Designing an antibody Fv against RstC

The target was the bacterial protein RstC: MTVKEYTLSDLESKLNEISNISIFLGTGDCPKEIAYNLHDHMNDQIEELQGMVSFMRIYPQIKAQEQLDSPQKELTP

The starting Fv, numbered sequentially along each chain, was: VH: QVQLVQSGAEVKKPGASVKVSCKAFGYNILLLPIHWVRQAPGQGLEWVGWINPYNGRTRYAQKFQGRVTMTRDTSISTAYMELSRLRSDDTAVYYCARQLQPAWRALDSWGQGTMVTVSS VL: DIQMTQSPSSVSASVGDRVTIACQASQYVYDKLNWYQQRPGKAPQLLIYKATNLHSGVPSRFSGSGSGTDFTLTINSLQPEDFATYYCQQSSYRPSTFGGGTKLEIK

Folding the sequences together gives this model.
Amino acid sequence: MTVKEYTLSDLESKLNEISNISIFLGTGDCPKEIAYNLHDHMNDQIEELQGMVSFMRIYPQIKAQEQLDSPQKELTP
Amino acid sequence: QVQLVQSGAEVKKPGASVKVSCKAFGYNILLLPIHWVRQAPGQGLEWVGWINPYNGRTRYAQKFQGRVTMTRDTSISTAYMELSRLRSDDTAVYYCARQLQPAWRALDSWGQGTMVTVSS
Amino acid sequence: DIQMTQSPSSVSASVGDRVTIACQASQYVYDKLNWYQQRPGKAPQLLIYKATNLHSGVPSRFSGSGSGTDFTLTINSLQPEDFATYYCQQSSYRPSTFGGGTKLEIK
Repeated sequence: MTVKEYTLSDLESKLNEISNISIFLGTGDCPKEIAYNLHDHMNDQIEELQGMVSFMRIYPQIKAQEQLDSPQKELTP
Repeated sequence: QVQLVQSGAEVKKPGASVKVSCKAFGYNILLLPIHWVRQAPGQGLEWVGWINPYNGRTRYAQKFQGRVTMTRDTSISTAYMELSRLRSDDTAVYYCARQLQPAWRALDSWGQGTMVTVSS
Repeated sequence: DIQMTQSPSSVSASVGDRVTIACQASQYVYDKLNWYQQRPGKAPQLLIYKATNLHSGVPSRFSGSGSGTDFTLTINSLQPEDFATYYCQQSSYRPSTFGGGTKLEIK
């Protein structure tokens, strides 16, 4: 199964989404019930971003170790 | 091939605890969260919680807060769920499932399930 | 918690039929809606994630649509192996919640 390799562009897209929610909540025009739900959603998006960062930190190390443990040909041309 | 293999069925009395294991094959457990979902007989699916195996952080559904503990042992690629102070309405099949991607919380690989029966 | 309402709770259909299953969220869940198939005695299997994306290995006769609160799973040209229970799941907010299921039975 092919695992997605996240890029800085993926991180930027997630950050922009979080920023947009934060800006909207900061306007003061959002009804309280909706504001609570959006804040909770923003926290979930931050957790996803943290997971993307952790994945980006770990995956190259795991991929490199798997190649050392397995006599495979080069993965690049 | 990704595979999650769970421990065998358990029969428990009310007030006891149960610990279910979920061993991962075919991928590094550090990469993706493991979720726990239960299904009471003849009923639908209920999310129990998840663990981030990289840092060990957990989130539990509120109804289980204080009774459930999720852990992992990365050296043997295994996640655990322990449920305490069991009651008869905890009788269910408990599944572990792997999160699809860090950014997508769909569950793409499921264990075979562990039946936990709580009876007096 | 977000309530997910599936309809119908059961449907009888014949091989070759087209079936649609609806799922409605009690709050806006964006496109974070997933569909699962569960055969009797088996664990659920992922069919569709992100409302419309077909999971690897799932036949193209399955499709998903919708966003926000109203979602649909469509199965074109039913096959014998498609008789199972189908669940939707929102994964936008914790706790993640599932619909009550739709049992697809042979007519």

All structures here were modeled, and the effects on binding are estimates that have not been checked by experiment.

The first candidate combined light Y30->F in CDR-L1 with light R94->Q in CDR-L3. The tyrosine had no steady target contact, while the arginine formed salt bridges with target D44 and E47. The pair was predicted to bind more tightly and became the running best. Light F30 packed on target H41, and light Q94 hydrogen-bonded to target E47 and, through its backbone, to D44. Heavy W50, Y54 and R59 gained contacts with target E47, G51 and D44, respectively. Either change could have been responsible.

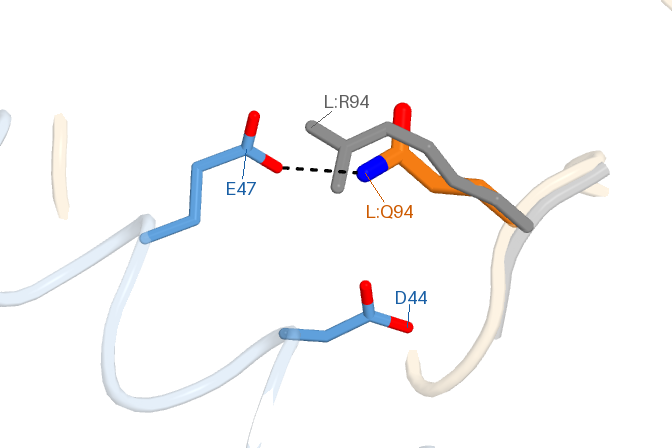
Light R94->Q is shown with target D44 and E47, with the old side chain gray, the new one orange and target residues blue. Each close-up shows one of several predicted models, with close polar atoms joined by dashes; some don't hold up in repeat predictions, and the text doesn't count them.

Heavy N28->L and heavy L31->V were tried together in CDR-H1. Heavy N28 had rested on target I62, and heavy L31 on target F55, I58, Y59 and I62. This candidate was predicted to bind worse and was dropped. Heavy L28 only grazed target M1, V3, Y59 and I62, and heavy V31 kept just target F55. Valine may have been too short to span this hydrophobic patch, although it was not tested alone.

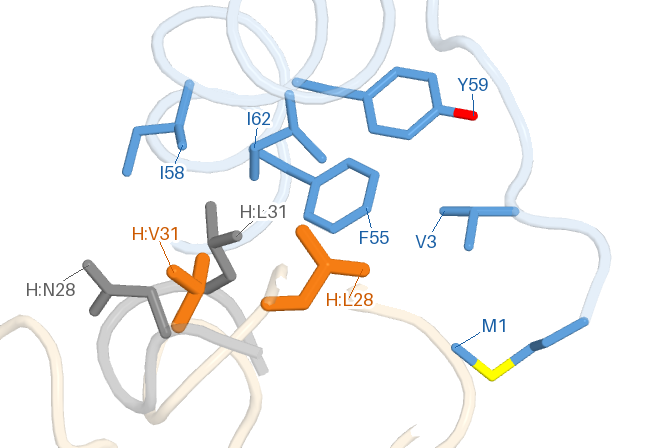
Heavy L31->V and N28->L are shown with target M1, V3, F55, I58, Y59 and I62, with the old binder laid onto the new pose.

Heavy N28->H replaced the asparagine that lay against target I62. Predicted binding was essentially unchanged, so the running best kept asparagine. Histidine packed on the same isoleucine and apparently did the same job.

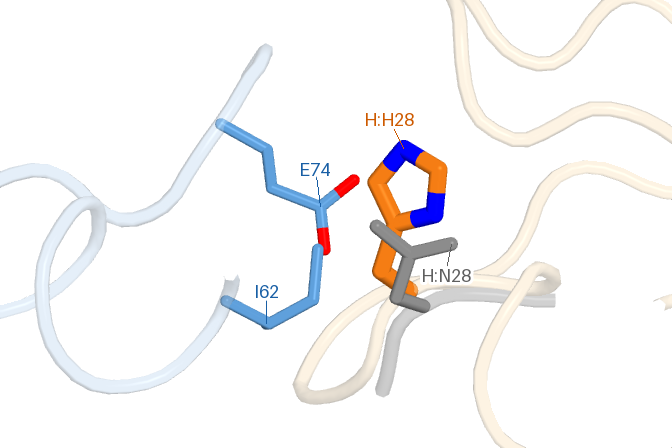
Heavy N28->H is shown with target I62 and E74.

Heavy N28->W put a larger ring at that contact with target I62. The change was computed to be unfavorable and was discarded. Tryptophan lay on target V3 instead, heavy L31 lost target Y59, and heavy R59 and R105 lost their salt bridges to target E47, although heavy R57 gained one. The bulky ring may have shifted how the heavy chain sat.

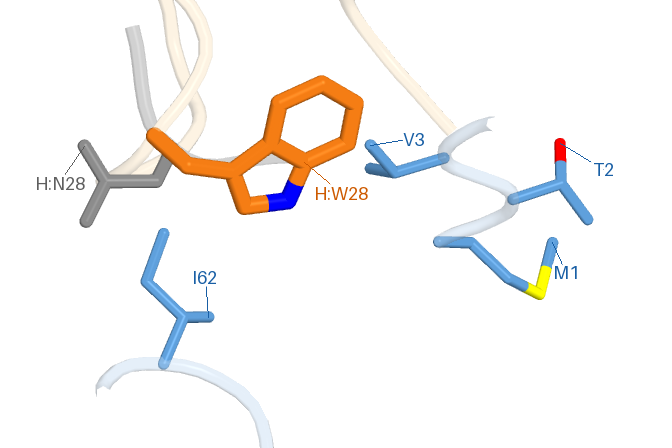
Heavy N28->W is shown with target M1, T2, V3 and I62.

Heavy I29->F and heavy P33->L altered CDR-H1 residues that had no consistent contact with the target. Together they were expected to hurt, and neither was kept. The complex could not be modeled with confidence, so contacts did not explain the result. One or both original residues may have supported the shape of the loop.

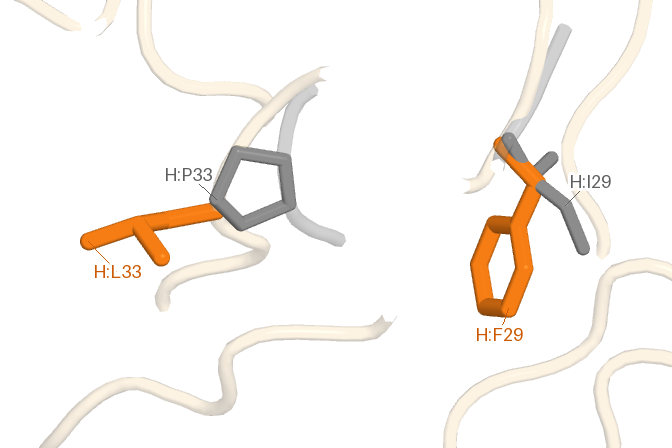
Heavy I29->F and P33->L are shown, with no target residue close enough to draw.

Another candidate paired heavy R59->Y in CDR-H2 with light F30->V. The arginine had formed salt bridges with target D44 and E47, and the phenylalanine had packed on target H41. It was predicted to bind far more weakly than the running best and was set aside. No reliable pose emerged. Loss of the charge pairing, the ring contact or both could have accounted for this.

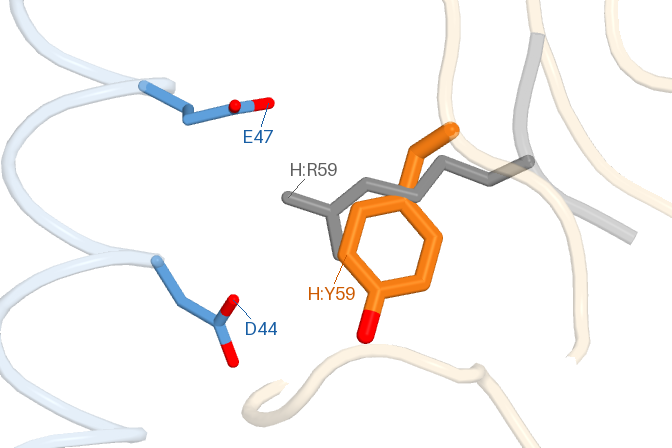
Heavy R59->Y is shown with target D44 and E47.

Heavy L31->F enlarged the side chain that sat among target F55, I58, Y59 and I62. This was computed to be strongly unfavorable, and leucine stayed. The Fv could not be placed with confidence. Taken with the earlier valine candidate, the result suggested that the patch needed the size and shape of leucine as well as its hydrophobicity.

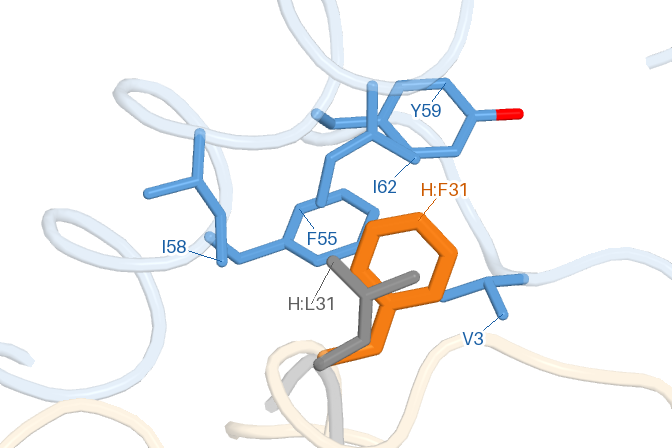
Heavy L31->F is shown with target V3, F55, I58, Y59 and I62.

In CDR-H3, heavy R105->H replaced an arginine that formed salt bridges with target E47 and E48 and also packed on E48. The candidate was predicted to bind worse and was not kept. Its pose was uncertain, but histidine is shorter and mostly neutral, so it probably could not pair with these acids as arginine had.

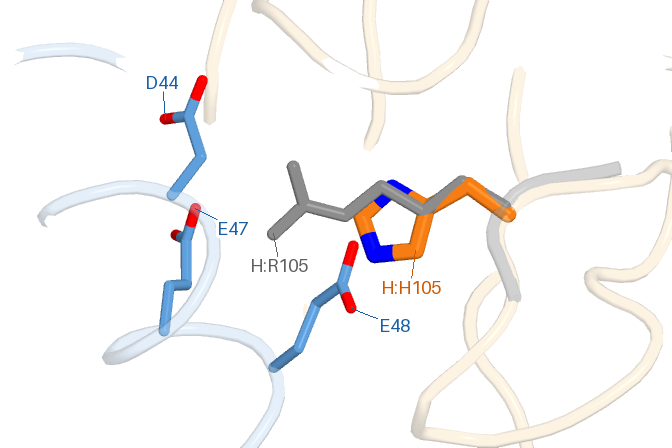
Heavy R105->H is shown with target D44, E47 and E48.

Heavy R105->Y was then combined with light Y93->L. The arginine had paired with target E47 and E48, while light Y93 had packed on target N37, D40 and H41 and hydrogen-bonded to the N37 backbone. The combination was expected to hurt greatly and was dropped. No dependable structure resulted, and this candidate alone could not separate the two changes.

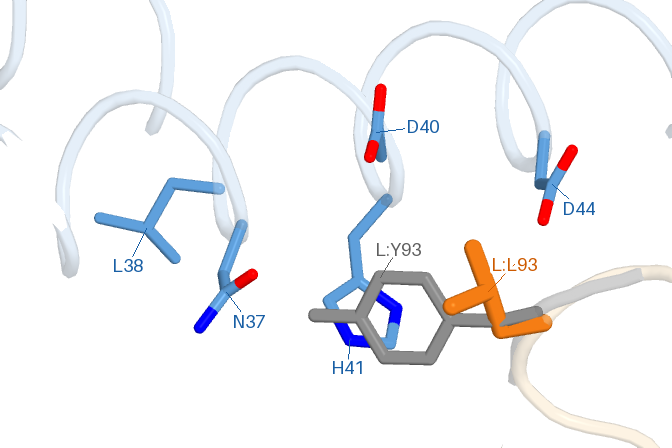
Light Y93->L is shown with target N37, L38, D40, H41 and D44.

Heavy R105->Y was also tried with light Q27->T, replacing the partner of target E47 and E48 along with a glutamine that hydrogen-bonded to target N37. This pair was predicted to bind far worse, leaving the running best in place. The binding mode was again unresolved. Loss of the arginine, shared with the previous two candidates, was the likeliest common cause.

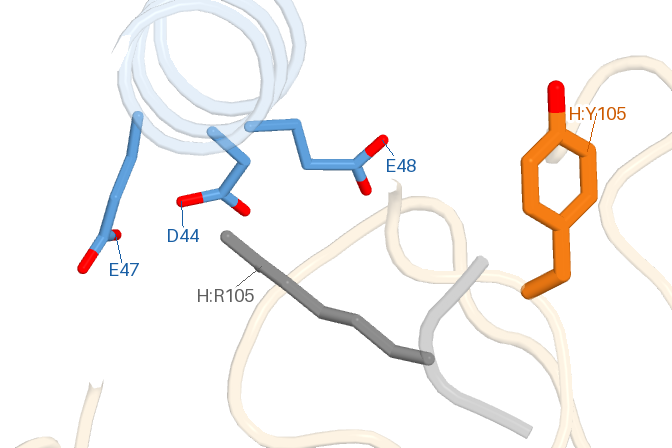
Heavy R105->Y is shown with target D44, E47 and E48.

Heavy A103->P changed a CDR-H3 alanine that packed on target Y6 and M52 and made a backbone hydrogen bond to Y6. The change was computed to be favorable and entered the running best. Proline gave up target Y6 and packed on target K14, E48 and M52. Heavy L31 and L32 gained target M1, and heavy Q101 hydrogen-bonded to the backbone of target K4. A stiffer loop with new packing may have outweighed the losses, which included the salt bridge from light K32 to target E48.

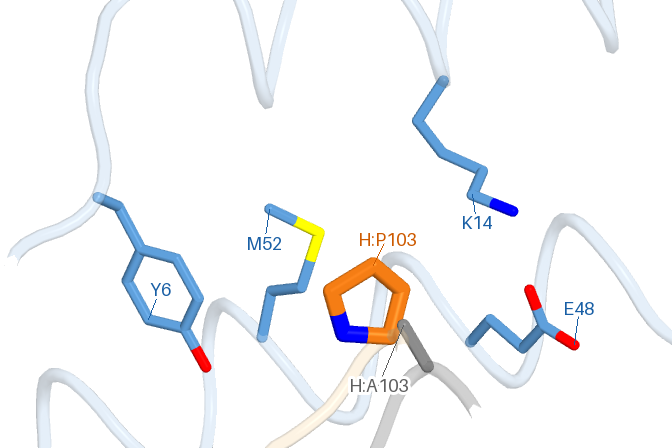
Heavy A103->P is shown with target Y6, K14, E48 and M52.

At the base of CDR-H3, heavy R98->I replaced an arginine that only brushed target M1. The candidate was predicted to bind much more weakly and was discarded. It gave no trustworthy pose, and so slight a contact did not explain the loss. Arginine here often supports the conformation of CDR-H3, which may have been its role.

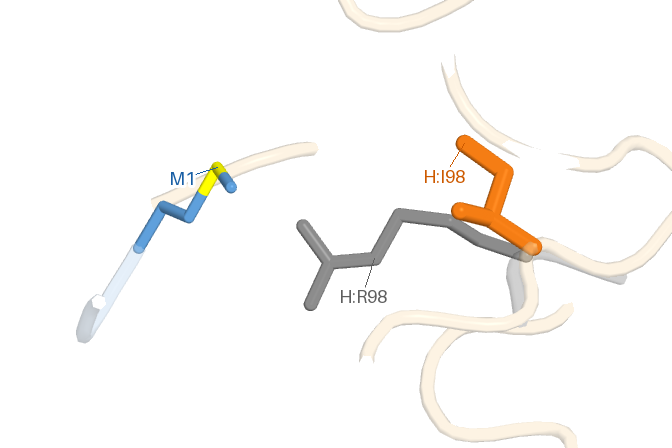
Heavy R98->I is shown with target M1, with the variant laid onto the earlier design's pose.

Heavy P102->L altered a proline that lay against target G51 and M52 and hydrogen-bonded through its backbone to target Y6. This was expected to hurt severely, so proline was retained. Modeling did not settle on a binding mode. The compact ring probably suited the shallow surface at the target glycine while restraining the loop.

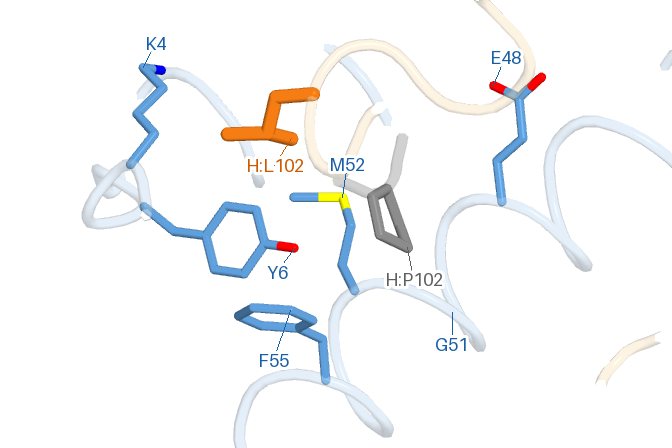
Heavy P102->L is shown with target K4, Y6, E48, G51, M52 and F55, with the variant laid onto the earlier design's pose.

Light Y93->L was next tried alone, at a stage when the tyrosine packed only on target H41. The candidate was predicted to bind better and became the running best. Leucine packed on both target D40 and H41. Heavy R105 gained a hydrogen bond to the backbone of target D44, and light Q27 packed on target N37 and hydrogen-bonded to target H41, although heavy W104 lost target Y6. The smaller side chain may have let neighboring loops settle against the helix. The result also pointed to heavy R105->Y as the problem in the earlier pairing, though the background had since changed.

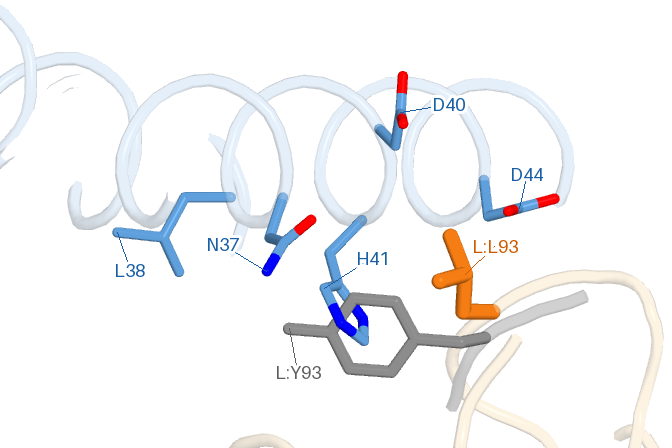
Light Y93->L is shown with target N37, L38, D40, H41 and D44.

Light L93->H put a polar ring in place of the leucine on target D40 and H41. It was computed to be highly unfavorable and was not adopted. Histidine kept only target H41, heavy R105 lost its salt bridge to target D44, and light Q27 lost its new contacts. Like tyrosine, histidine seemed to fit less well than an aliphatic side chain, and its polarity may have added to the cost.

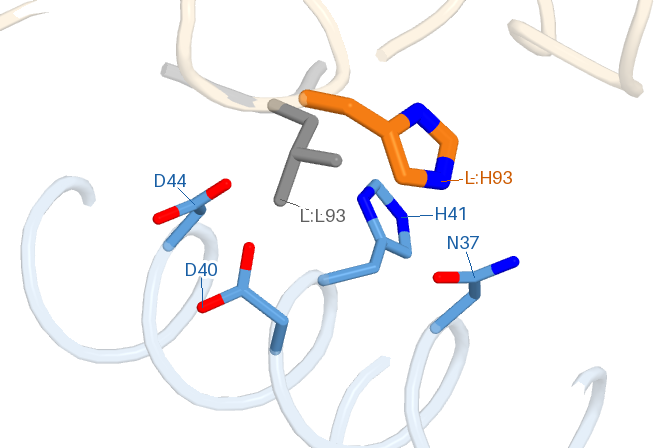
Light L93->H is shown with target N37, D40, H41 and D44.

Heavy R105->H was revisited in the updated running best, where the arginine formed salt bridges with target D44, E47 and E48 and hydrogen-bonded to the D44 backbone. This time the candidate was predicted to bind far worse, and arginine remained. Histidine still packed on target E48 but made none of those polar contacts, supporting the inference that this acidic cluster needed a long, positive side chain.

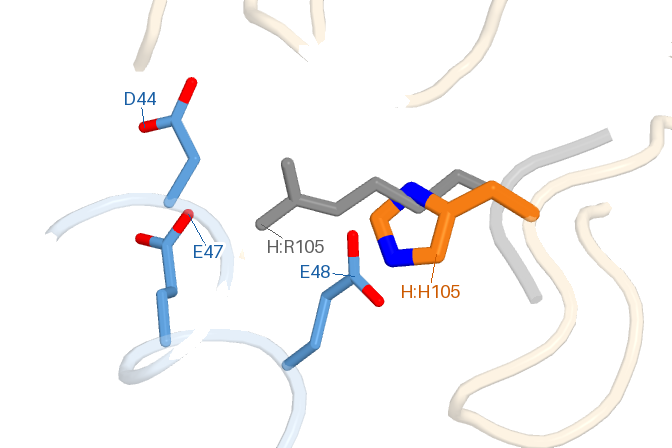
Heavy R105->H is shown with target D44, E47 and E48.

Light Q94->R restored the starting residue where glutamine hydrogen-bonded to target D44 and E47. The reversal was expected to hurt substantially, and glutamine was kept. Arginine retained the backbone hydrogen bond to target D44 and formed salt bridges with both acids, while heavy W50 lost its packing on target E47. These contacts did not readily explain so large a loss, though arginine may have crowded acids already served by heavy R105. The result suggested that light R94->Q had contributed to the first candidate's gain.

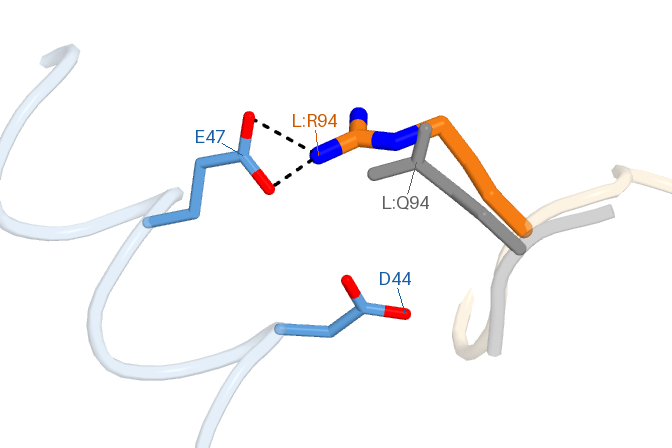
Light Q94->R is shown with target D44 and E47.

The best design overall carried heavy A103->P with light Y30->F, Y93->L and R94->Q. It was predicted to bind far more tightly than the starting Fv, and its interface was modeled with moderate confidence.

Its sequence was: VH: QVQLVQSGAEVKKPGASVKVSCKAFGYNILLLPIHWVRQAPGQGLEWVGWINPYNGRTRYAQKFQGRVTMTRDTSISTAYMELSRLRSDDTAVYYCARQLQPPWRALDSWGQGTMVTVSS VL: DIQMTQSPSSVSASVGDRVTIACQASQYVFDKLNWYQQRPGKAPQLLIYKATNLHSGVPSRFSGSGSGTDFTLTINSLQPEDFATYYCQQSSLQPSTFGGGTKLEIK

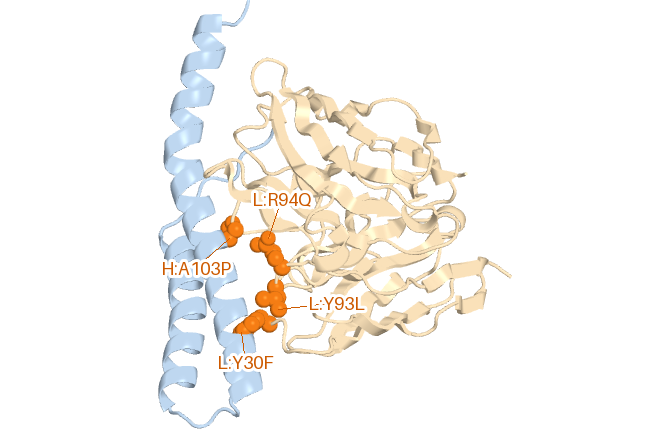
The whole final complex is shown with the target pale blue, the binder pale orange and the side chains that differ from the start as orange spheres.

Against RstC, the predictions favored a long, positive side chain at heavy 105 facing target D44, E47 and E48, with neutral, hydrogen-bonding glutamine beside it at light 94. They favored leucine at heavy 31 on the hydrophobic patch of target F55, I58, Y59 and I62, with asparagine or histidine at heavy 28 along its edge. Compact, rigid prolines at heavy 102 and 103 suited the surface around target G51 and M52. Around target H41, they favored leucine at light 93, accompanied by a phenylalanine at light 30 whose contribution was never isolated.

The predictions argued against replacing heavy R105, putting arginine at light 94 or histidine at light 93, and adding bulk with tryptophan at heavy 28, phenylalanine at heavy 31 or leucine at heavy 102. They also favored keeping heavy R98 and the heavy I29 and P33 pair, which made little or no target contact but may have held the binding loops in shape.